The surface this binder covers on the putative monooxygenase ydhR from Pseudonocardiaceae is made mostly of two helical stretches and a loop. It offers small and hydrophobic side chains, interspersed with polar and charged ones. All structures and outcomes here are computed predictions, untested by experiment.

Target sequence: MYALHITFTSSAPAEQTRDGAVAFAEALRTVPGFVAKTWLVNGSHHGGFYLFTDRAAAEAYRDGPLVDGLRRHPAFADLEVRGWDVDESLGALTHA

Starting nanobody, numbered sequentially rather than by an antibody scheme: EVQLVESGGGLVQPGGSLTLSCAASGFNFLIYDMAWYRQAPGKKRELVAGITYLMYKEYMDSVKGRFTISRDNAKNSVYLQMNSLRAEDTAVYYCARVDSGNFYDQEYNHWGQGTLVTVSS

In silico complex, binder last:
């Protein structure tokens, strides 16, 4: 598995972006190799931890239309993407 | 294979209302920005309203407050509610899938056939 950590800031109130977040979640479920997203929020800071089946799928998503849409959204700024290999053997020691 | 089928055009009196519909098929609707454009006789085709896959909406200045774009992702459909219609709104209205990420860059759009809206007494 391969992970992405994506963060950005939002200048719009959460209720103003809720329909967009739901639409984003629906679209995300169609992405090849997508496994899961942990949705993150702290004040105006938003983001997620994403899991993909492999690095190729994660990189295709990173460079694809959904992330491009986040970069172009007028209320969003400071988008950052970091990629990580998943240590599955250590992960097995900490998963419930 | 991409198909966009507009409907809802017609003749209407000034001050009247129309709803345009666009049924999309042949692509993953959930990940594309969509828009309505219009072209009056002898004029360039211009953006009327756009809606991103994140539900962000953009309108040309002359239609703000009168027109509303929406999308129904369950029905793969885009709508344009047009209220307080004026003679200057007379045009062929086109549904488009916007591939460039910029509503003002029409070069790579996929187009429907268009639907005629005539505003006249």
């Amino acid at each position: 598995m391969y992970a992405l950590h994506i963060t950005f800031t939002s200048s719009a109130p959460a209720e103003q972006t809720r329909d967009g977040a739901v639409a984003f979640a629906e679209a995300l479920r169609t992405v090849p190799g997508f496994v899961a997203k942990t949705w993150l929020v702290n004040g105006s800071h938003h983001g997620g931890f994403y899991l993909f089946t492999d690095r190729a799928a994660a990189e295709a998503y990173r460079d694809g239309p959904l992330v491009d849409g986040l970069r172009r959204h007028p209320a969003f700024a400071d988008l950052e993407v970091r990629g990580w290999d998943v240590d599955e053997s250590l992960g097995a020691l900490t998963h419930a | 294979e991409v198909q966009l089928v507009e409907s809802g055009g017609g003749l209407v009196q000034p001050g009247g209302s129309l709803t345009l519909s666009c049924a999309a098929s042949g692509f993953n609707f959930l990940i594309y920005d969509m828009a309505w454009y219009r072209q009056a006789p002898g004029k360039k085709r211009e953006l009327v309203a756009g809606i991103t896959y994140l539900m962000y909406k953009e309108y040309m200045d002359s239609v703000k407050g009168r027109f509303t774009i929406s999308r129904d992702n369950a029905k793969n459909s885009v709508y344009l509610q047009m209220n307080s219609l004026r003679a200057e709104d007379t045009a062929v209205y086109y549904c488009a899938r916007v591939d460039s990420g910029n509503f003002y860059d029409q070069e790579y759009n996929h187009w429907g056939q268009g639907t005629l809206v005539t505003v006249s007494s």

In the binder's CDR1 loop, Asn28 hydrogen-bonds to target Thr30 and Asp33 forms a salt bridge with target Arg72. Binder residues 53 to 56 in CDR2 lie across the helices and loop, while CDR3 reaches the same arginine. This design begins as the running best.

If the L30K, G101W design were built, would it beat the running best at binding the target?

Prediction: Probably not; it would fall short. Binder Leu30 rests against target Glu26 and Ala27, and the binder's Gly101 backbone hydrogen-bonds to target Arg72. The variant cannot be placed reliably, so the cause is unclear, and both substitutions are dropped.

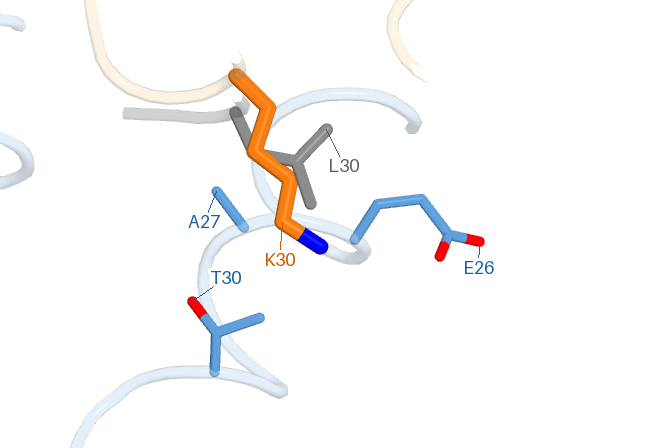
L30K is shown with the old side chain in gray, the new in orange, and target Glu26, Ala27 and Thr30 in blue. Throughout, dashed lines are the polar contacts of just the one model drawn; the text goes by what most predictions agree on, which may be fewer bonds.

Which better describes the M55W design: a stronger binder than the running best, or a weaker one?

Prediction: A weaker one, as modelled. Binder Met55 lies along target Asp19, Gly20 and Ala23. A rigid indole may be too bulky there, though no dependable pose confirms this. Methionine stays.

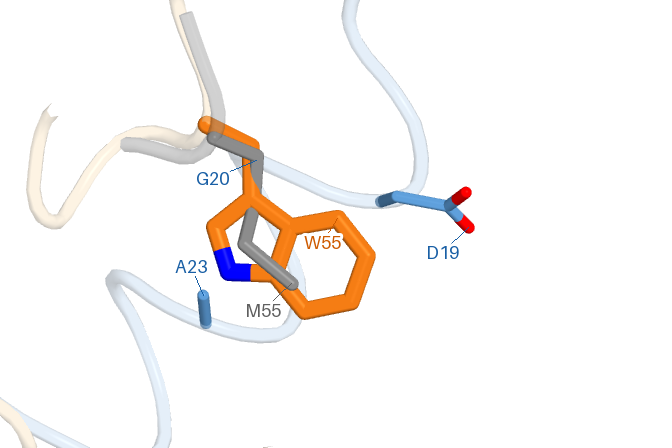
M55W is shown beside target Asp19, Gly20 and Ala23.

How does predicted affinity change with I31H?

Prediction: It rises sharply, making this the running best. Binder Ile31 touches only target Leu66. Histidine keeps that contact, adds target Ala27 and Val31, and hydrogen-bonds to target Thr30 and the Ala27 backbone. Its ring probably suits this spot because it can both pack and engage polar groups.

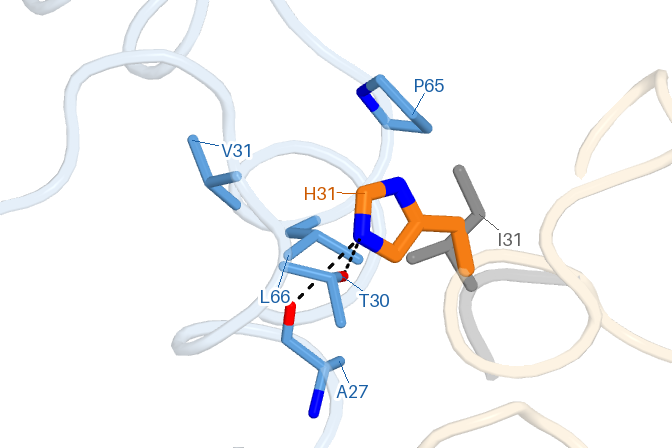
I31H is shown among target Ala27, Thr30, Val31 and Leu66.

Is L54W likely to make the binder stickier toward the target?

Prediction: No, it is expected to be less sticky. Binder Leu54 nestles against target Phe24, Leu70 and His73. Tryptophan keeps the histidine but trades the two hydrophobic partners for target Gly69 and Arg72, suggesting that it cannot fit the same space. Leucine stays.

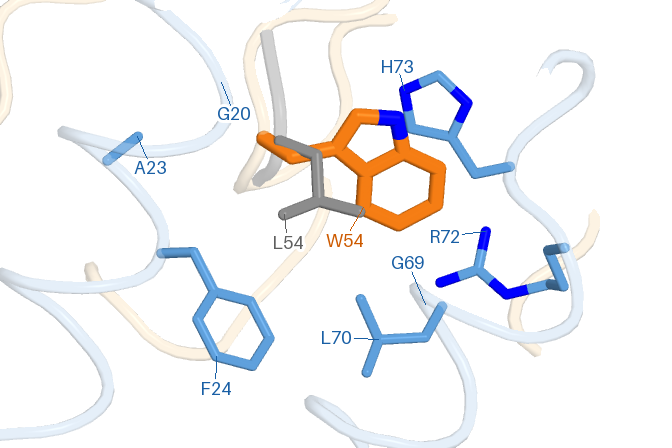
L54W is shown with target Phe24, Gly69, Leu70, Arg72 and His73.

How do N28D and G101E affect the thermodynamic favourability of binding?

Prediction: Computed favourability drops steeply, and neither is kept. Binder Asn28 and Gly101 hydrogen-bond to target Thr30 and Arg72, respectively. An acid near arginine may look attractive, but the variant has no trustworthy pose to show where either new charge goes.

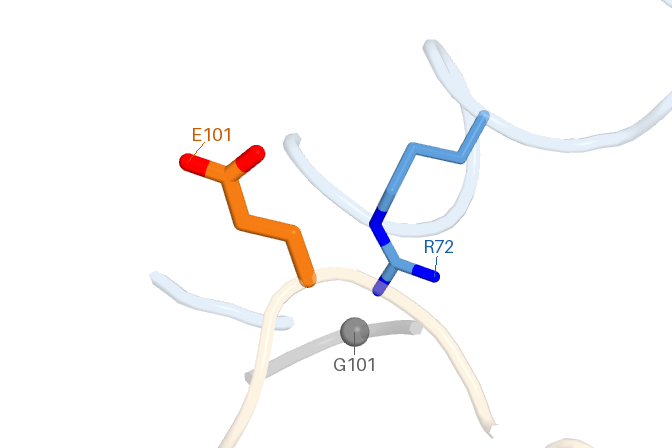
G101E is laid onto the earlier design's pose beside target Arg72.

Do Y53L and M55L impair binding to the target?

Prediction: No, modelled binding improves, and both join the running best. Binder Leu55 retains methionine's contacts with target Asp19, Gly20 and Ala23, perhaps with less flexibility to lose. Binder Leu53 only grazes the target, giving up tyrosine's packing and its hydrogen bond to the target's Leu66 backbone. The contacts do not readily explain the gain, and neither substitution can be credited alone.

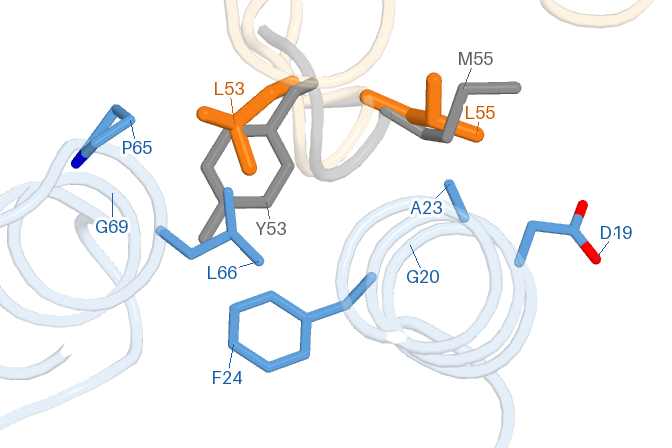
Y53L and M55L are shown with target Asp19, Gly20, Ala23, Phe24 and Leu66.

Would a design carrying H31L and G101S outdo the running best at binding?

Prediction: Probably not; they come out about even, so the running best stands. Binder Leu31 loses histidine's hydrogen bonds but still meets target Pro65 and Leu66, while binder Ser101, like glycine, just brushes target Arg72. Hydrophobic packing or the serine may offset the lost bonds.

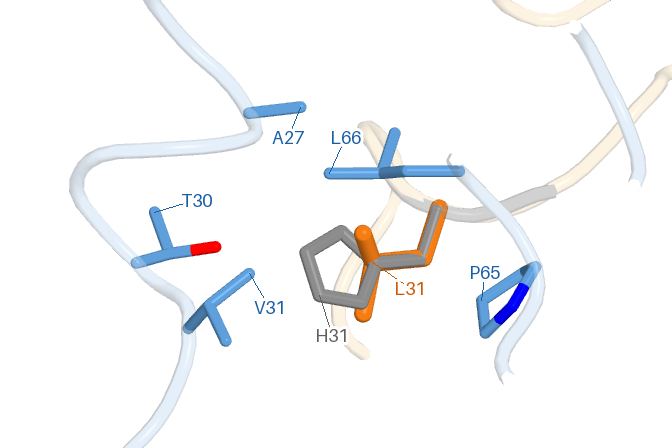
H31L is shown near target Ala27, Thr30, Pro65 and Leu66.

Is the L30I, L55F design a stronger or a weaker binder than the running best?

Prediction: It is expected to be much weaker and is set aside. The binder's two leucines cover one target helix, from Asp19 to Ala27. Branching near the backbone or aromatic bulk could disturb that fit, but no reliable arrangement emerges to tell which.

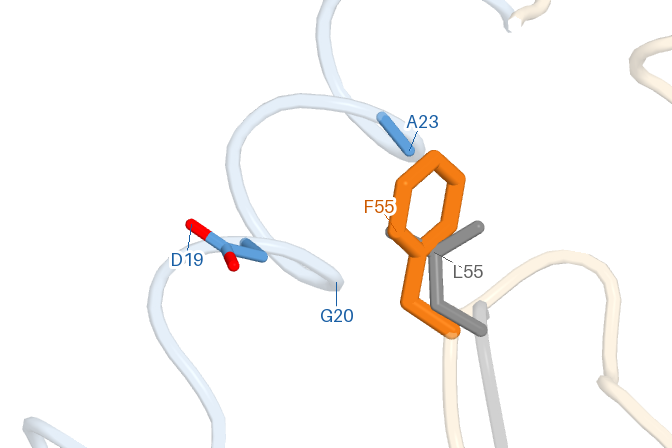
L55F is shown beside target Asp19, Gly20 and Ala23.

What happens to predicted affinity with L55G and Y56W?

Prediction: It falls sharply, and both are discarded. Glycine removes the binder side chain covering target Asp19, Gly20 and Ala23, while tryptophan enlarges the ring resting on target Pro74. Either could hurt, and the variant's placement is uncertain.

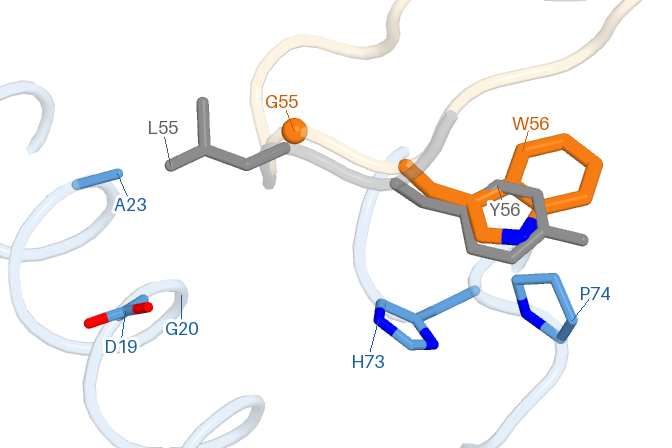
L55G and Y56W are shown with target Asp19, Gly20, Ala23 and Pro74.

Are Y56F and G101Y likely to make the binder stickier?

Prediction: No, it is modelled as far less sticky, and neither is kept. Binder Phe56 still meets target Pro74, and binder Tyr101 leans on target Arg72, so the contacts do not explain the loss. The missing hydroxyl at 56 or reduced backbone freedom at 101 might matter.

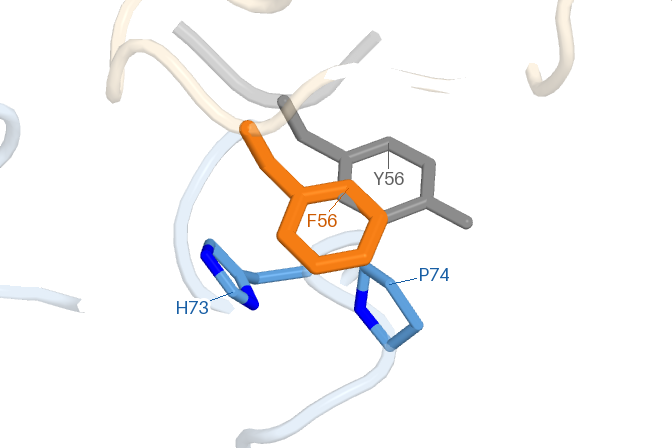
Y56F is shown beside target His73 and Pro74.

What do L53V and L55W do to the favourability of binding?

Prediction: Computed favourability goes down a long way, so both leucines stay. Binder Val53 reaches target Leu66, while binder Trp55 touches target Asp19 and Ala23 but loses Gly20. Together with M55W, this suggests that a large ring sits poorly against this helix, though valine may share the blame.

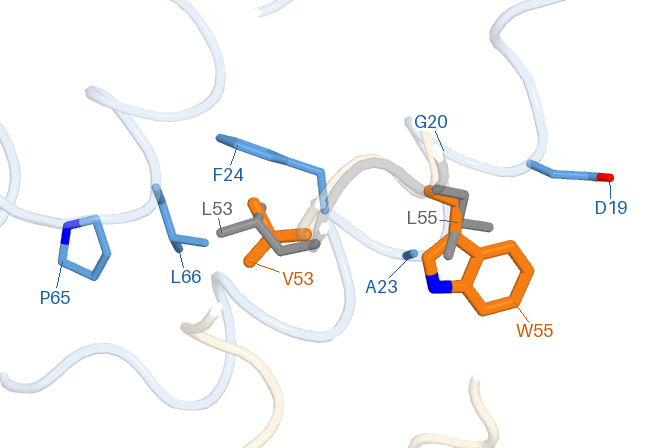
L53V and L55W are shown with target Asp19, Gly20, Ala23 and Leu66.

Do S100G and N102S impair binding?

Prediction: No, predicted binding improves, and this becomes the running best. Neither original binder residue holds a steady contact. Now binder Gly100 hydrogen-bonds through its backbone to target Arg72, which binder Ser102 lightly touches. Binder Tyr32, Asp33 and Thr52 also gain packing against target Pro65, Arg72 and His73, respectively, although a few other contacts lapse. Glycine may let CDR3 settle closer, but the two substitutions are not tested separately.

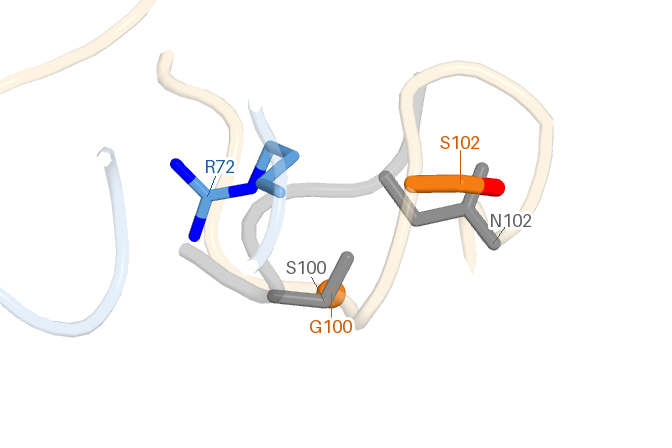
S100G and N102S are shown near target Arg72, with the old binder laid onto the new pose.

If built, would the L54R, L55V design bind better than the running best?

Prediction: Probably not; it is expected to fall far short, and it is dropped. Binder Leu54 now sits against target Gly20, Phe24 and His73. Arginine would bring charge into that largely nonpolar spot, and valine would shorten its neighbour's reach. Without a credible pose, both explanations are tentative.

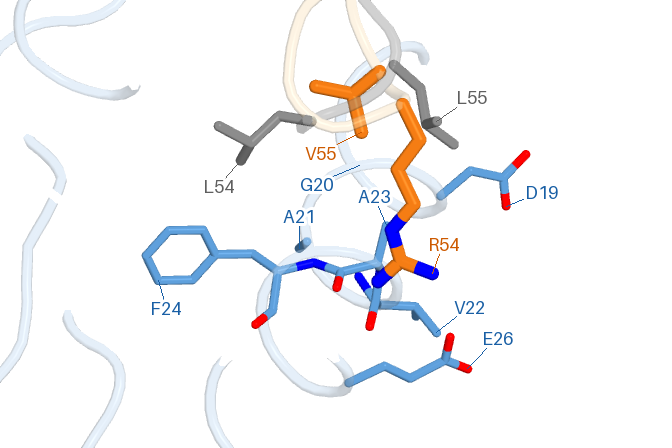
L54R and L55V are laid onto the earlier design's pose near target Asp19, Gly20, Ala23 and Phe24.

Does H31T give a stronger binder or a weaker one?

Prediction: A weaker one, as computed, so histidine stays. Binder Thr31 keeps target Pro65 and Leu66 but loses the hydrogen bonds to target Ala27 and Thr30. Threonine may be too short to bridge the helices, while offering less hydrophobic surface than the leucine tried earlier.

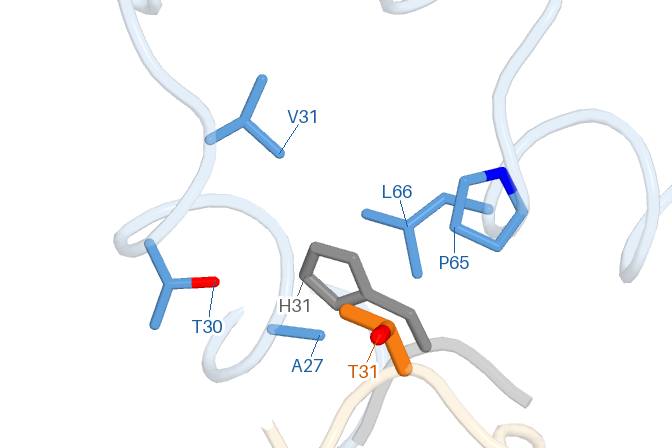
H31T is shown among target Ala27, Thr30, Pro65 and Leu66.

How does predicted affinity respond to L54I?

Prediction: It falls steeply, and leucine is retained. Binder Ile54 keeps target Gly20, Phe24 and His73 and even adds Phe76. However, binder Thr52, Tyr56 and Phe103 lose contacts with target His73, Ala75 and Pro74, respectively. Moving the branch closer to the backbone may nudge the binder off the target's loop.

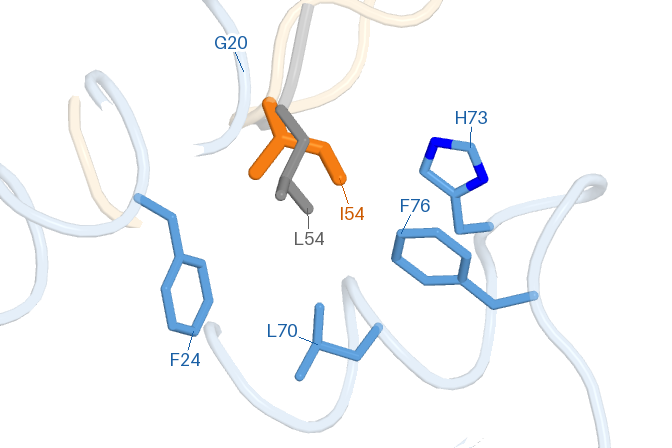
L54I is shown with target Gly20, Phe24, His73 and Phe76.

Should N28S and Y32I make the binder stickier?

Prediction: No, it is expected to be much less sticky, and neither is carried forward. Binder Asn28 hydrogen-bonds to target Thr30 and binder Tyr32 rests on target Pro65, whereas neither replacement keeps a lasting contact. Both may simply be too short.

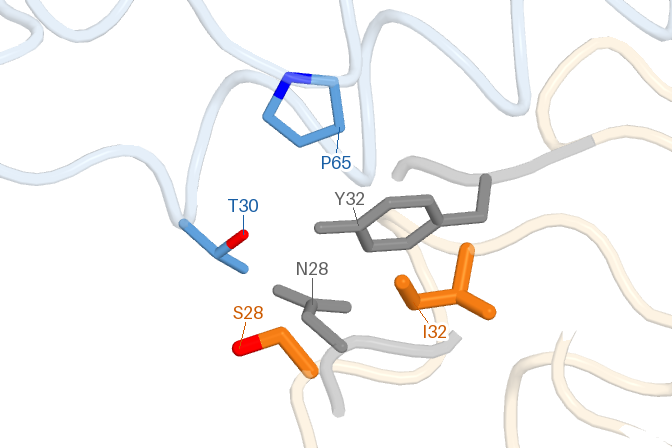
N28S and Y32I are shown with target Thr30 and Pro65.

How is the favourability of binding affected by T52L and L55T?

Prediction: Modelled favourability goes down, leaving the running best unchanged. Binder Leu52 keeps threonine's contact with target His73 and adds Pro74, but binder Thr55 only skims target Asp19, Gly20 and Ala23. Losing leucine's cover there plausibly outweighs the added contact.

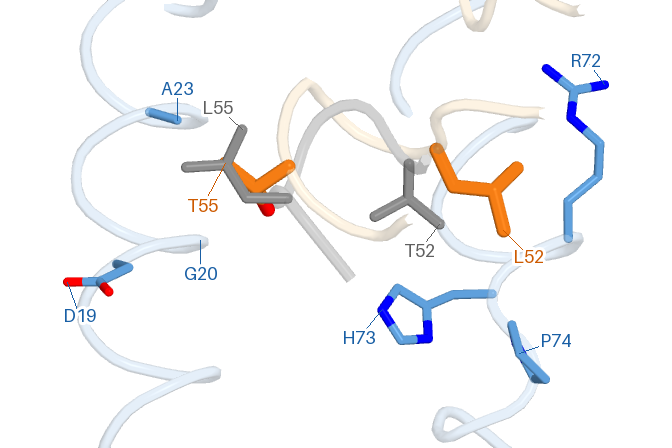
T52L and L55T are shown with target Asp19, Gly20, Ala23, His73 and Pro74.

The best design overall carries I31H, Y53L, M55L, S100G and N102S, and is predicted to bind far better than the start, with a confidently modelled interface.

Final sequence: EVQLVESGGGLVQPGGSLTLSCAASGFNFLHYDMAWYRQAPGKKRELVAGITLLLYKEYMDSVKGRFTISRDNAKNSVYLQMNSLRAEDTAVYYCARVDGGSFYDQEYNHWGQGTLVTVSS

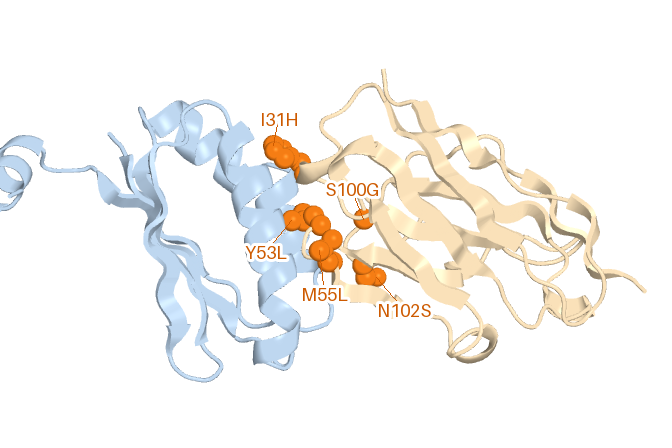
The final complex is shown with the target pale blue, the binder pale orange, and side chains that differ from the start as orange spheres.

Against this target, the predictions favor leucines at binder positions 53 to 55, covering target Asp19, Gly20, Ala23, Phe24, Leu66 and His73. They favor histidine over isoleucine or threonine at binder position 31, where it spans both helices, although leucine does about as well alongside G101S. Around this centre, binder Asn28 hydrogen-bonds to target Thr30, and binder Tyr32 and Tyr56 rest on target prolines. Target Arg72 is held by the binder's acidic Asp33 and the backbone of its flexible Gly100.

The predictions disfavor tryptophan at binder position 54 or 55, and even isoleucine at 54. Less certainly, because the substitutions come in pairs, they also disfavor charge at 54, short side chains or phenylalanine at 55, smaller residues at 28 and 32, and bulky or acidic residues at 101.